# Tuning a minibinder against a Bifidobacterium IrrE N-terminal-like domain

The starting design, a 75-residue minibinder, laid its first two helices and their connecting loop against an IrrE N-terminal-like domain-containing protein from Bifidobacterium. Every structure and binding outcome here was computed rather than measured.

Target sequence: MGLLIIERPLPKTNGLYDSRHNVIYLHDRLSPNQRLCALQHELIHAEHHQQGMMVGTPKEERLTRKETALRLINRKAYVTVERMYEGDPWHMAGELGVTMQVLKDYQQQLEILV

Starting design: NPPKISEEFLDKMAEDMSYDDSEETYIILIEYLEKFLDDEEKKKLARKVVEKLIKEYDIPDSVLEKFKELLKKLS

Here is the predicted structure of the unmutated complex.
Amino acid sequence: MGLLIIERPLPKTNGLYDSRHNVIYLHDRLSPNQRLCALQHELIHAEHHQQGMMVGTPKEERLTRKETALRLINRKAYVTVERMYEGDPWHMAGELGVTMQVLKDYQQQLEILV
Amino acid sequence: NPPKISEEFLDKMAEDMSYDDSEETYIILIEYLEKFLDDEEKKKLARKVVEKLIKEYDIPDSVLEKFKELLKKLS
């Protein structure tokens, strides 16, 4: 029930979810965009755990990345930003306020839906 | 016109690199910056960013040689 979020140095990761203690750890030197994306990602791990899903499997990680992208990127905003920057992904990620990885995860979902 | 490339933009882009997927994202960045090799103004900006990434960030060893190679091309 009590989800705890702790910021501290983490080796080679922006965040992680400890399902045993219901704790989210975030790396303490994240940019604003990195922090937003990492927090949303770990919150979704917590949701999956509460639903009875085993967290940490490759399938669960793929689902978590998909859900993170879909929650953080609005489709109407995406279309506007893509047109604005003529598809330049680095400008798009900056304008949408997300990391490049989240943008790529979103684009992968658009390709599947075609 | 093409999107503007500035030092400020490239600095913010570097700040937003993900630790978990930084190898993949860093390779994408290398490919992007390689497009600047034919424009002396953009080449200078790319060089500054690559130098900053090597010096100030904990980039993965697996891509460090690729960044050093890119830096030689940007020089």
């Amino acid at each position: 029930m009590g989800l705890l979020i702790i910021e501290r140095p983490l080796p080679k990761t922006n965040g992680l979810y400890d399902s045993r203690h219901n704790v989210i750890y975030l790396h303490d030197r994240l940019s604003p965009n990195q922090r937003l994306c990492a927090l949303q990602h770990e919150l979704i791990h917590a949701e999956h755990h509460q639903q009875g899903m085993m967290v940490g499997t490759p399938k669960e990680e793929r689902l978590t990345r998909k859900e993170t992208a879909l929650r953080l990127i609005n489709r109407k905003a995406y279309v506007t930003v893509e047109r604005m920057y003529e598809g330049d992904p680095w400008h798009m990620a900056g304008e949408l306020g997300v990391t490049m990885q989240v943008l790529k995860d979103y684009q992968q979902q658009l390709e599947i839906l075609v | 016109n093409p999107p503007k490339i500035s030092e400020e933009f490239l600095d913010k882009m570097a700040e937003d690199m993900s630790y978990d997927d930084s190898e993949e994202t860093y390779i994408i960045l290398i490919e992007y910056l390689e497009k600047f090799l034919d424009d002396e103004e953009k080449k200078k900006l790319a060089r500054k960013v690559v130098e900053k990434l090597i010096k100030e960030y904990d980039i993965p060893d697996s891509v460090l040689e690729k960044f050093k190679e890119l830096l030689k091309k940007l020089s």

The interface centred on the target's helical W90, surrounded by binder F9, M13, M17, T25, I28, L29 and Y32. Binder D16 hydrogen-bonded to target S31 and N33, while the connecting loop reached target K12, T13 and N14. Each trial modified the best design so far, called the template.

## Trial 1: M17→R/D21→E

The binder bearing M17→R/D21→E was predicted to engage the target far less tightly than the template. In the loop, M17 had packed against target W90 and hydrogen-bonded through its backbone to Q34; binder D21 only grazed target R65 and Q101. The variant could not be placed reliably. A charge beside the tryptophan may have been costly, but neither change was isolated.

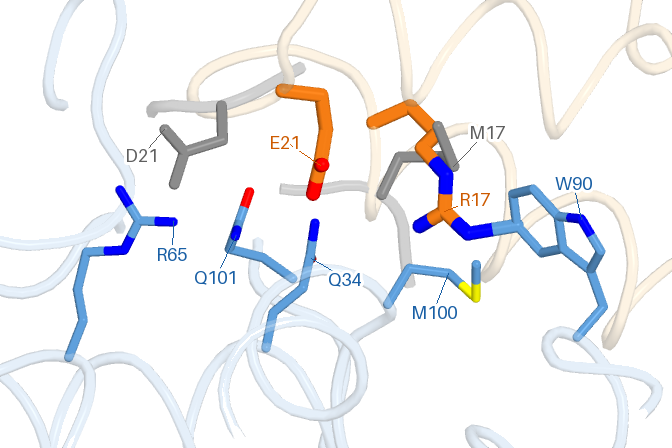
M17→R/D21→E with target Q34, R65, W90 and Q101, showing old side chains in gray, new ones in orange and target residues in blue. Each close-up shows one of several predicted models, with close polar atoms joined by dashes; the discussion ignores those that don't recur across predictions.

## Trial 2: Y19→F

Built from the template, the Y19→F variant was modelled as about equally strong. This loop tyrosine had rested against target K12, T13 and H27. Phenylalanine kept only the K12 contact, suggesting that the others contributed little.

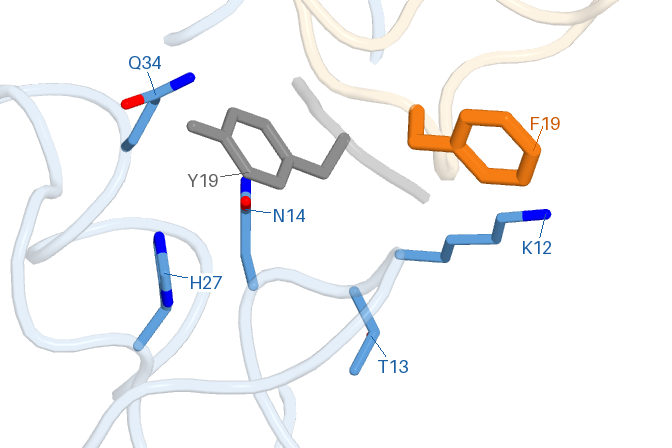
Y19→F with target K12, T13 and H27.

## Trial 3: F9→N/Y32→R

In the predictions, F9→N/Y32→R seemed to bind far less strongly than the template. F9 in helix 1 had packed against target W90 and H91. Y32 in helix 2 had touched target W90 and hydrogen-bonded to D88. No dependable pose emerged, plausibly because the tryptophan lost two aromatic neighbours at once.

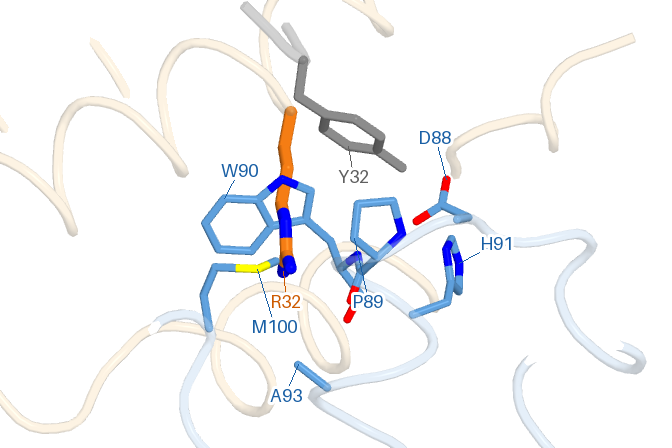
Y32→R, laid onto the earlier pose, with target D88, W90 and H91.

## Trial 4: D16→N

Under D16→N, the interface was expected to become weaker than the template's. D16 in helix 1 had hydrogen-bonded to target S31 and N33, and the variant's placement was uncertain. Asparagine is similar in size but neutral, so these partners may prefer a carboxylate.

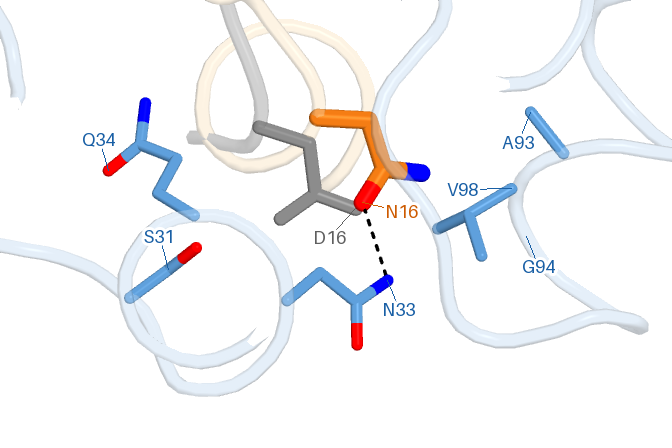
D16→N with target S31, N33 and Q34.

## Trial 5: I28→E

I28→E greatly improved predicted binding over the template. In helix 2, isoleucine had packed against target W90 and K104; glutamate formed a salt bridge with that lysine, probably a better match for its charge. Hydrogen bonds also appeared from binder Y19, T25 and Y32 to target K12, K104 and H91, respectively. This variant became the template.

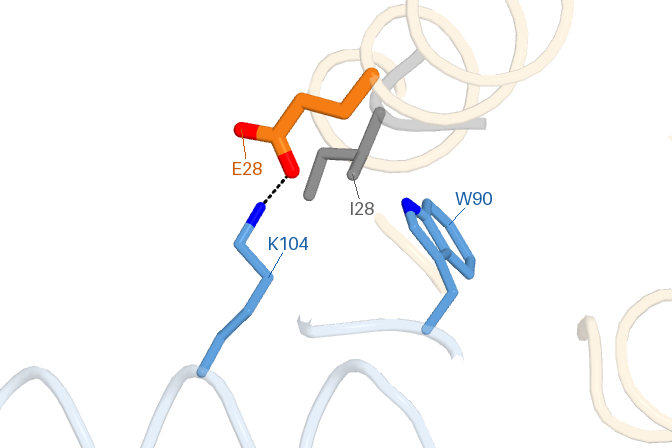
I28→E with target W90 and K104.

## Trial 6: M17→I

The binder carrying M17→I was computed to hold the target less tightly than the template. Isoleucine still touched target W90, but the backbone hydrogen bonds from binder positions 15 and 17 to target Q34 disappeared. Branching close to the backbone may have distorted the loop.

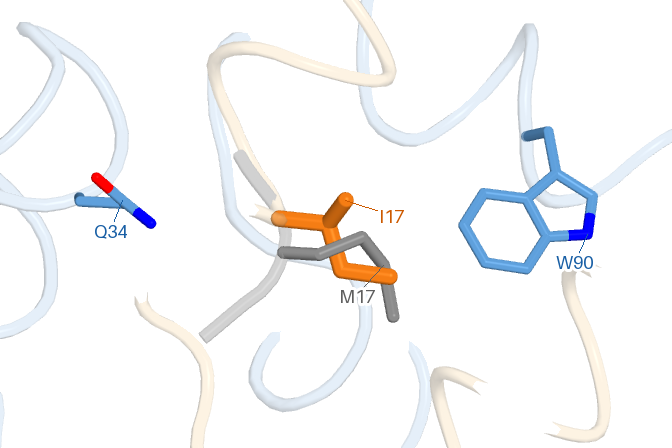
M17→I with target Q34 and W90.

## Trial 7: Y19→F

Made from the template containing E28, the Y19→F variant was predicted to be neither appreciably stronger nor weaker. Removing the hydroxyl cost a hydrogen bond to target K12, but the ring still lay against that lysine, which apparently sufficed.

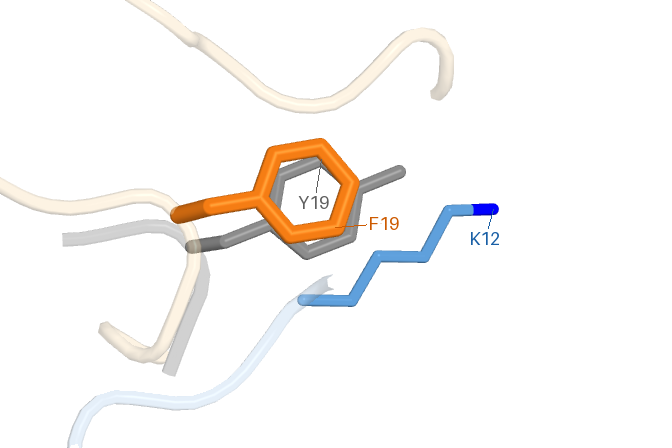
Y19→F with target K12.

## Trial 8: E24→L/L29→V

The modelled E24→L/L29→V variant appeared to bind far less strongly than the template. In helix 2, E24 had only brushed target K104, whereas L29 had packed against target W90. No convincing pose remained. The shorter valine or the lost negative charge could have been responsible.

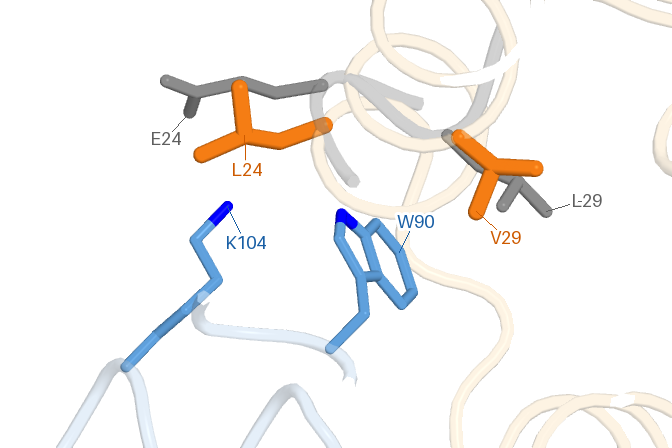
E24→L/L29→V, laid onto the earlier pose, with target W90 and K104.

## Trial 9: F9→M/S22→R

With F9→M/S22→R, the computed interface became far weaker than the template's. Methionine removed the ring that had met target W90 and H91. In the loop, arginine put a positive charge where serine had skimmed target Q101 and K104. Either could have hurt, and the variant's position was too uncertain to say more.

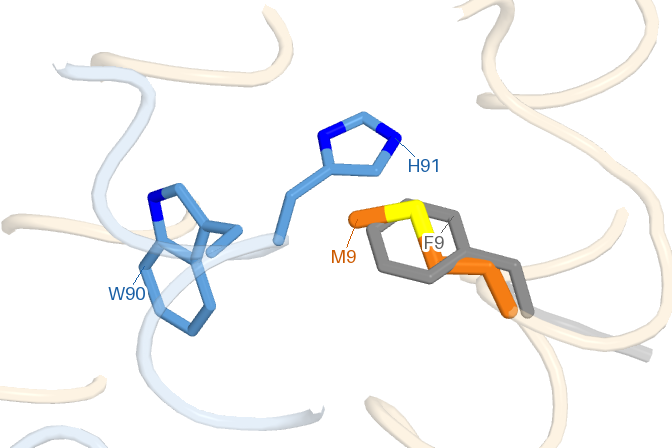
F9→M with target W90 and H91.

## Trial 10: F9→H/E56→K

F9→H/E56→K greatly strengthened predicted binding relative to the template. H9 left target W90 and H91, hydrogen-bonding instead to Y85 and E95 and packing against G94 and E95. Binder L10 now met target W90, while binder I5 and S6 took over from P3 and K4 at target H91.

In a later loop, K56 just reached target Q34, where glutamate had made no lasting contact. Histidine's polar ring offers the likelier explanation, although neither change was tested alone. Both were carried forward.

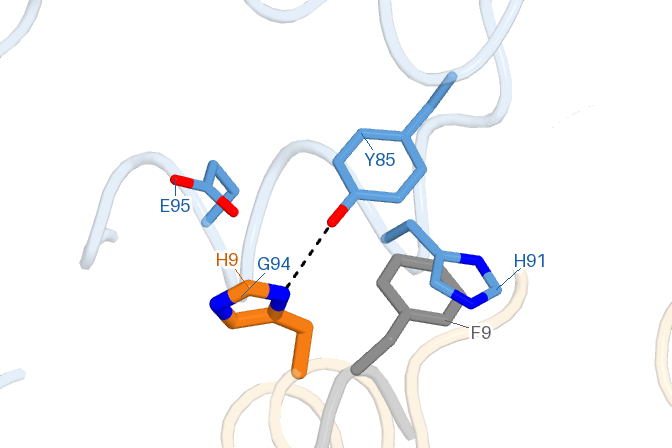
F9→H, with the old binder laid onto the new pose, beside target Y85, H91, G94 and E95.

## Trial 11: D21→Q/L29→N

The binder bearing D21→Q/L29→N was predicted to engage far less tightly than the template. It adopted a different pose, losing D21's hydrogen bond to the backbone of target Q101 and L29's packing against target W90. A polar amide probably suited the tryptophan poorly, though the loop change may also have mattered.

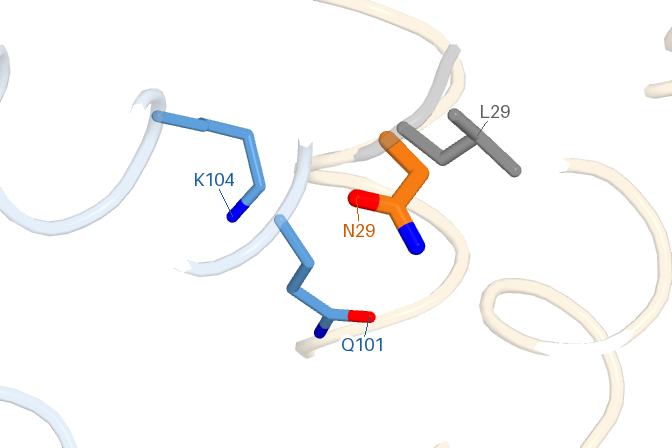
L29→N, with the old binder laid onto the new pose, beside target Q101 and K104.

## Trial 12: D16→N

Rebuilt on the current template, the D16→N variant was by far the weaker predicted binder. N16 kept a hydrogen bond to target N33, lost those to S31 and Q34, and made a backbone bond with target M100. Binder H9 also lost its bond to target Y85, suggesting that the aspartate helped position helix 1.

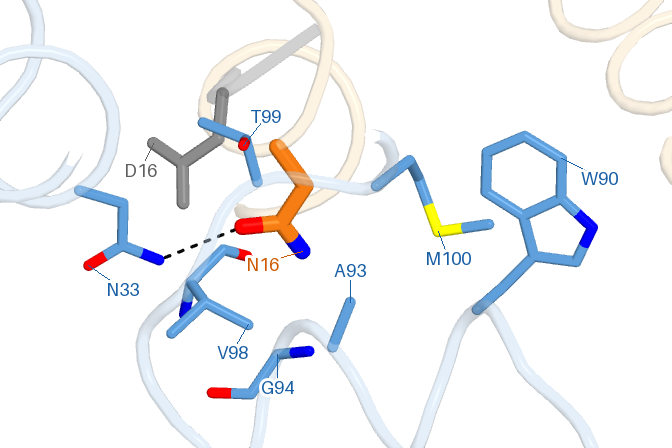
D16→N with target N33, W90 and M100.

## Trial 13: M17→L

As modelled, M17→L seemed to bind about as strongly as the template and was not kept. Leucine packed against target M100 instead of W90 but preserved the backbone hydrogen bond to Q34. Isoleucine had lost that bond, so loop geometry may matter more here than the packing partner.

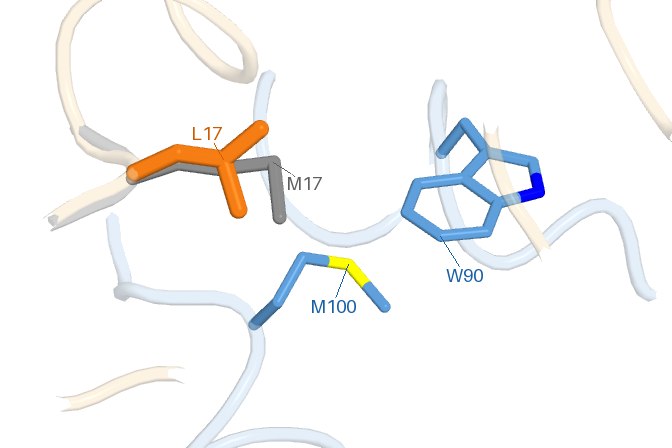
M17→L with target W90 and M100.

## Trial 14: M13→I

Under M13→I, the interface was expected to be far weaker than the template's. From helix 1, methionine had spanned target W90 and M100; isoleucine reached only W90. Binder L10 and E28 also lost their packing on that tryptophan, as though the shorter, branched side chain had unsettled the cluster.

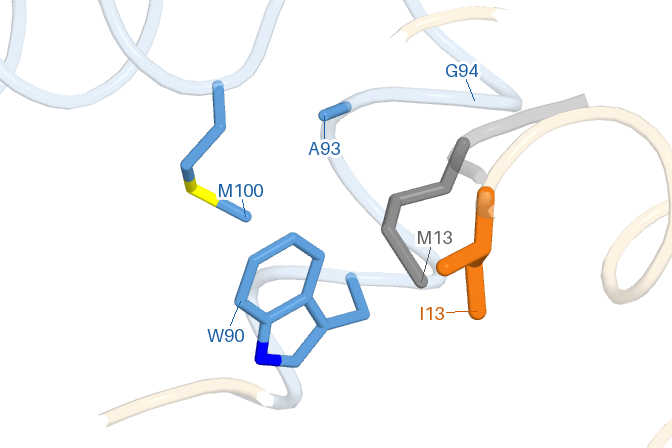
M13→I with target W90 and M100.

## Trial 15: Y19→Q

Y19→Q severely impaired predicted binding compared with the template. Glutamine still touched target K12 and added packing against T13 and a hydrogen bond to its backbone. However, binder L10 and M17 lost their packing on target W90. An aromatic ring may help seat the loop and its neighbours.

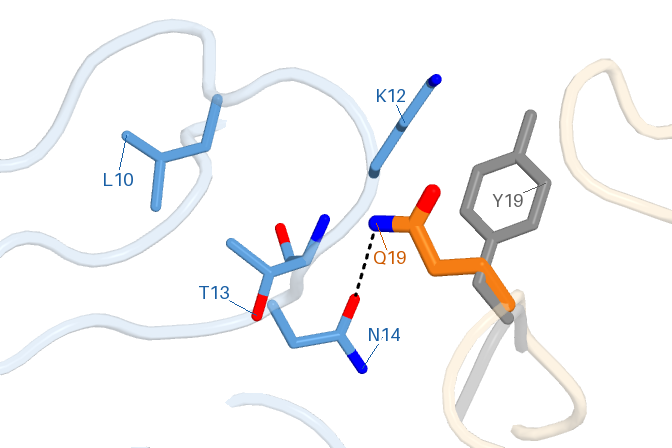
Y19→Q with target K12, T13 and N14.

## Trial 16: D16→N/Y19→F

The binder with D16→N/Y19→F was computed to engage far less tightly than the template. N16 kept the hydrogen bond to target S31 but lost those to N33 and Q34, while F19 packed against target T13 as well as K12. D16→N alone had been very damaging on this template and could account for the result.

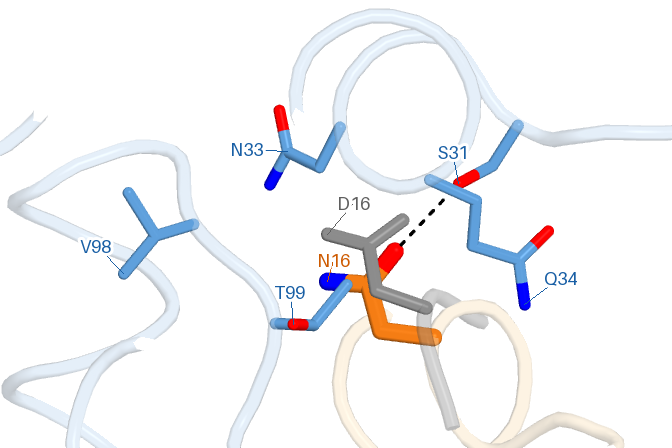
D16→N with target S31, N33 and Q34.

## Trial 17: Y19→F/K42→S

Derived from the template, the Y19→F/K42→S variant was modelled as much the weaker binder. F19 still packed against target K12, and position 42 in helix 3 had no persistent target contact before or after. Binder S6 and H9 lost hydrogen bonds to target H91 and Y85, respectively, but the contacts at the changed positions do not explain why.

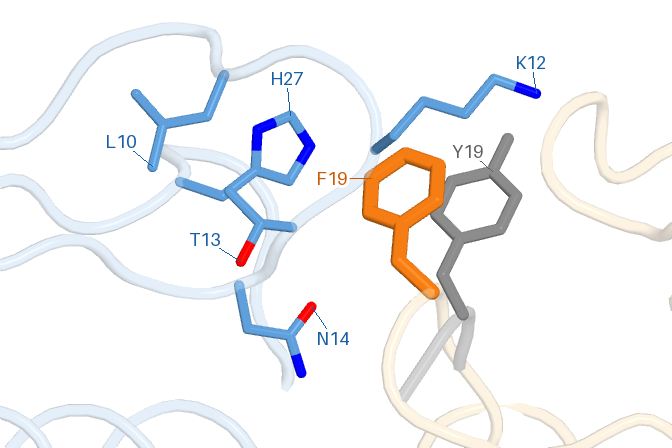
Y19→F with target K12, T13 and H27.

## The design with F9→H/I28→E/E56→K

The best design came from trial 10, combined F9→H/I28→E/E56→K, and was predicted to bind far better than the start.

Final design: NPPKISEEHLDKMAEDMSYDDSEETYIELIEYLEKFLDDEEKKKLARKVVEKLIKKYDIPDSVLEKFKELLKKLS

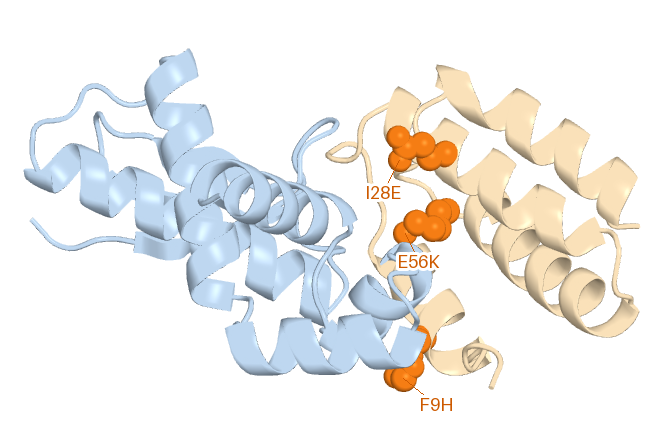
The final complex, with the target pale blue, the binder pale orange and the F9→H/I28→E/E56→K side chains as orange spheres.

The predictions favored a largely hydrophobic collar around target W90, built from binder L10, M13, M17, T25, L29 and Y32, with matched polar groups at its edge. The clearest preferences were glutamate at binder position 28 for target K104 and aspartate at 16 for target S31 and N33. Histidine at 9, facing target Y85 and E95, was favored in the company of binder K56.

In the binder's loop, position 17 accepted methionine or leucine, and position 19 tyrosine or, when changed alone, phenylalanine. The predictions argued against isoleucine at 13 or 17, asparagine at 16 and glutamine at 19. Paired changes also cautioned, less conclusively, against shrinking L29 or putting strongly polar side chains at 17, 29 or 32.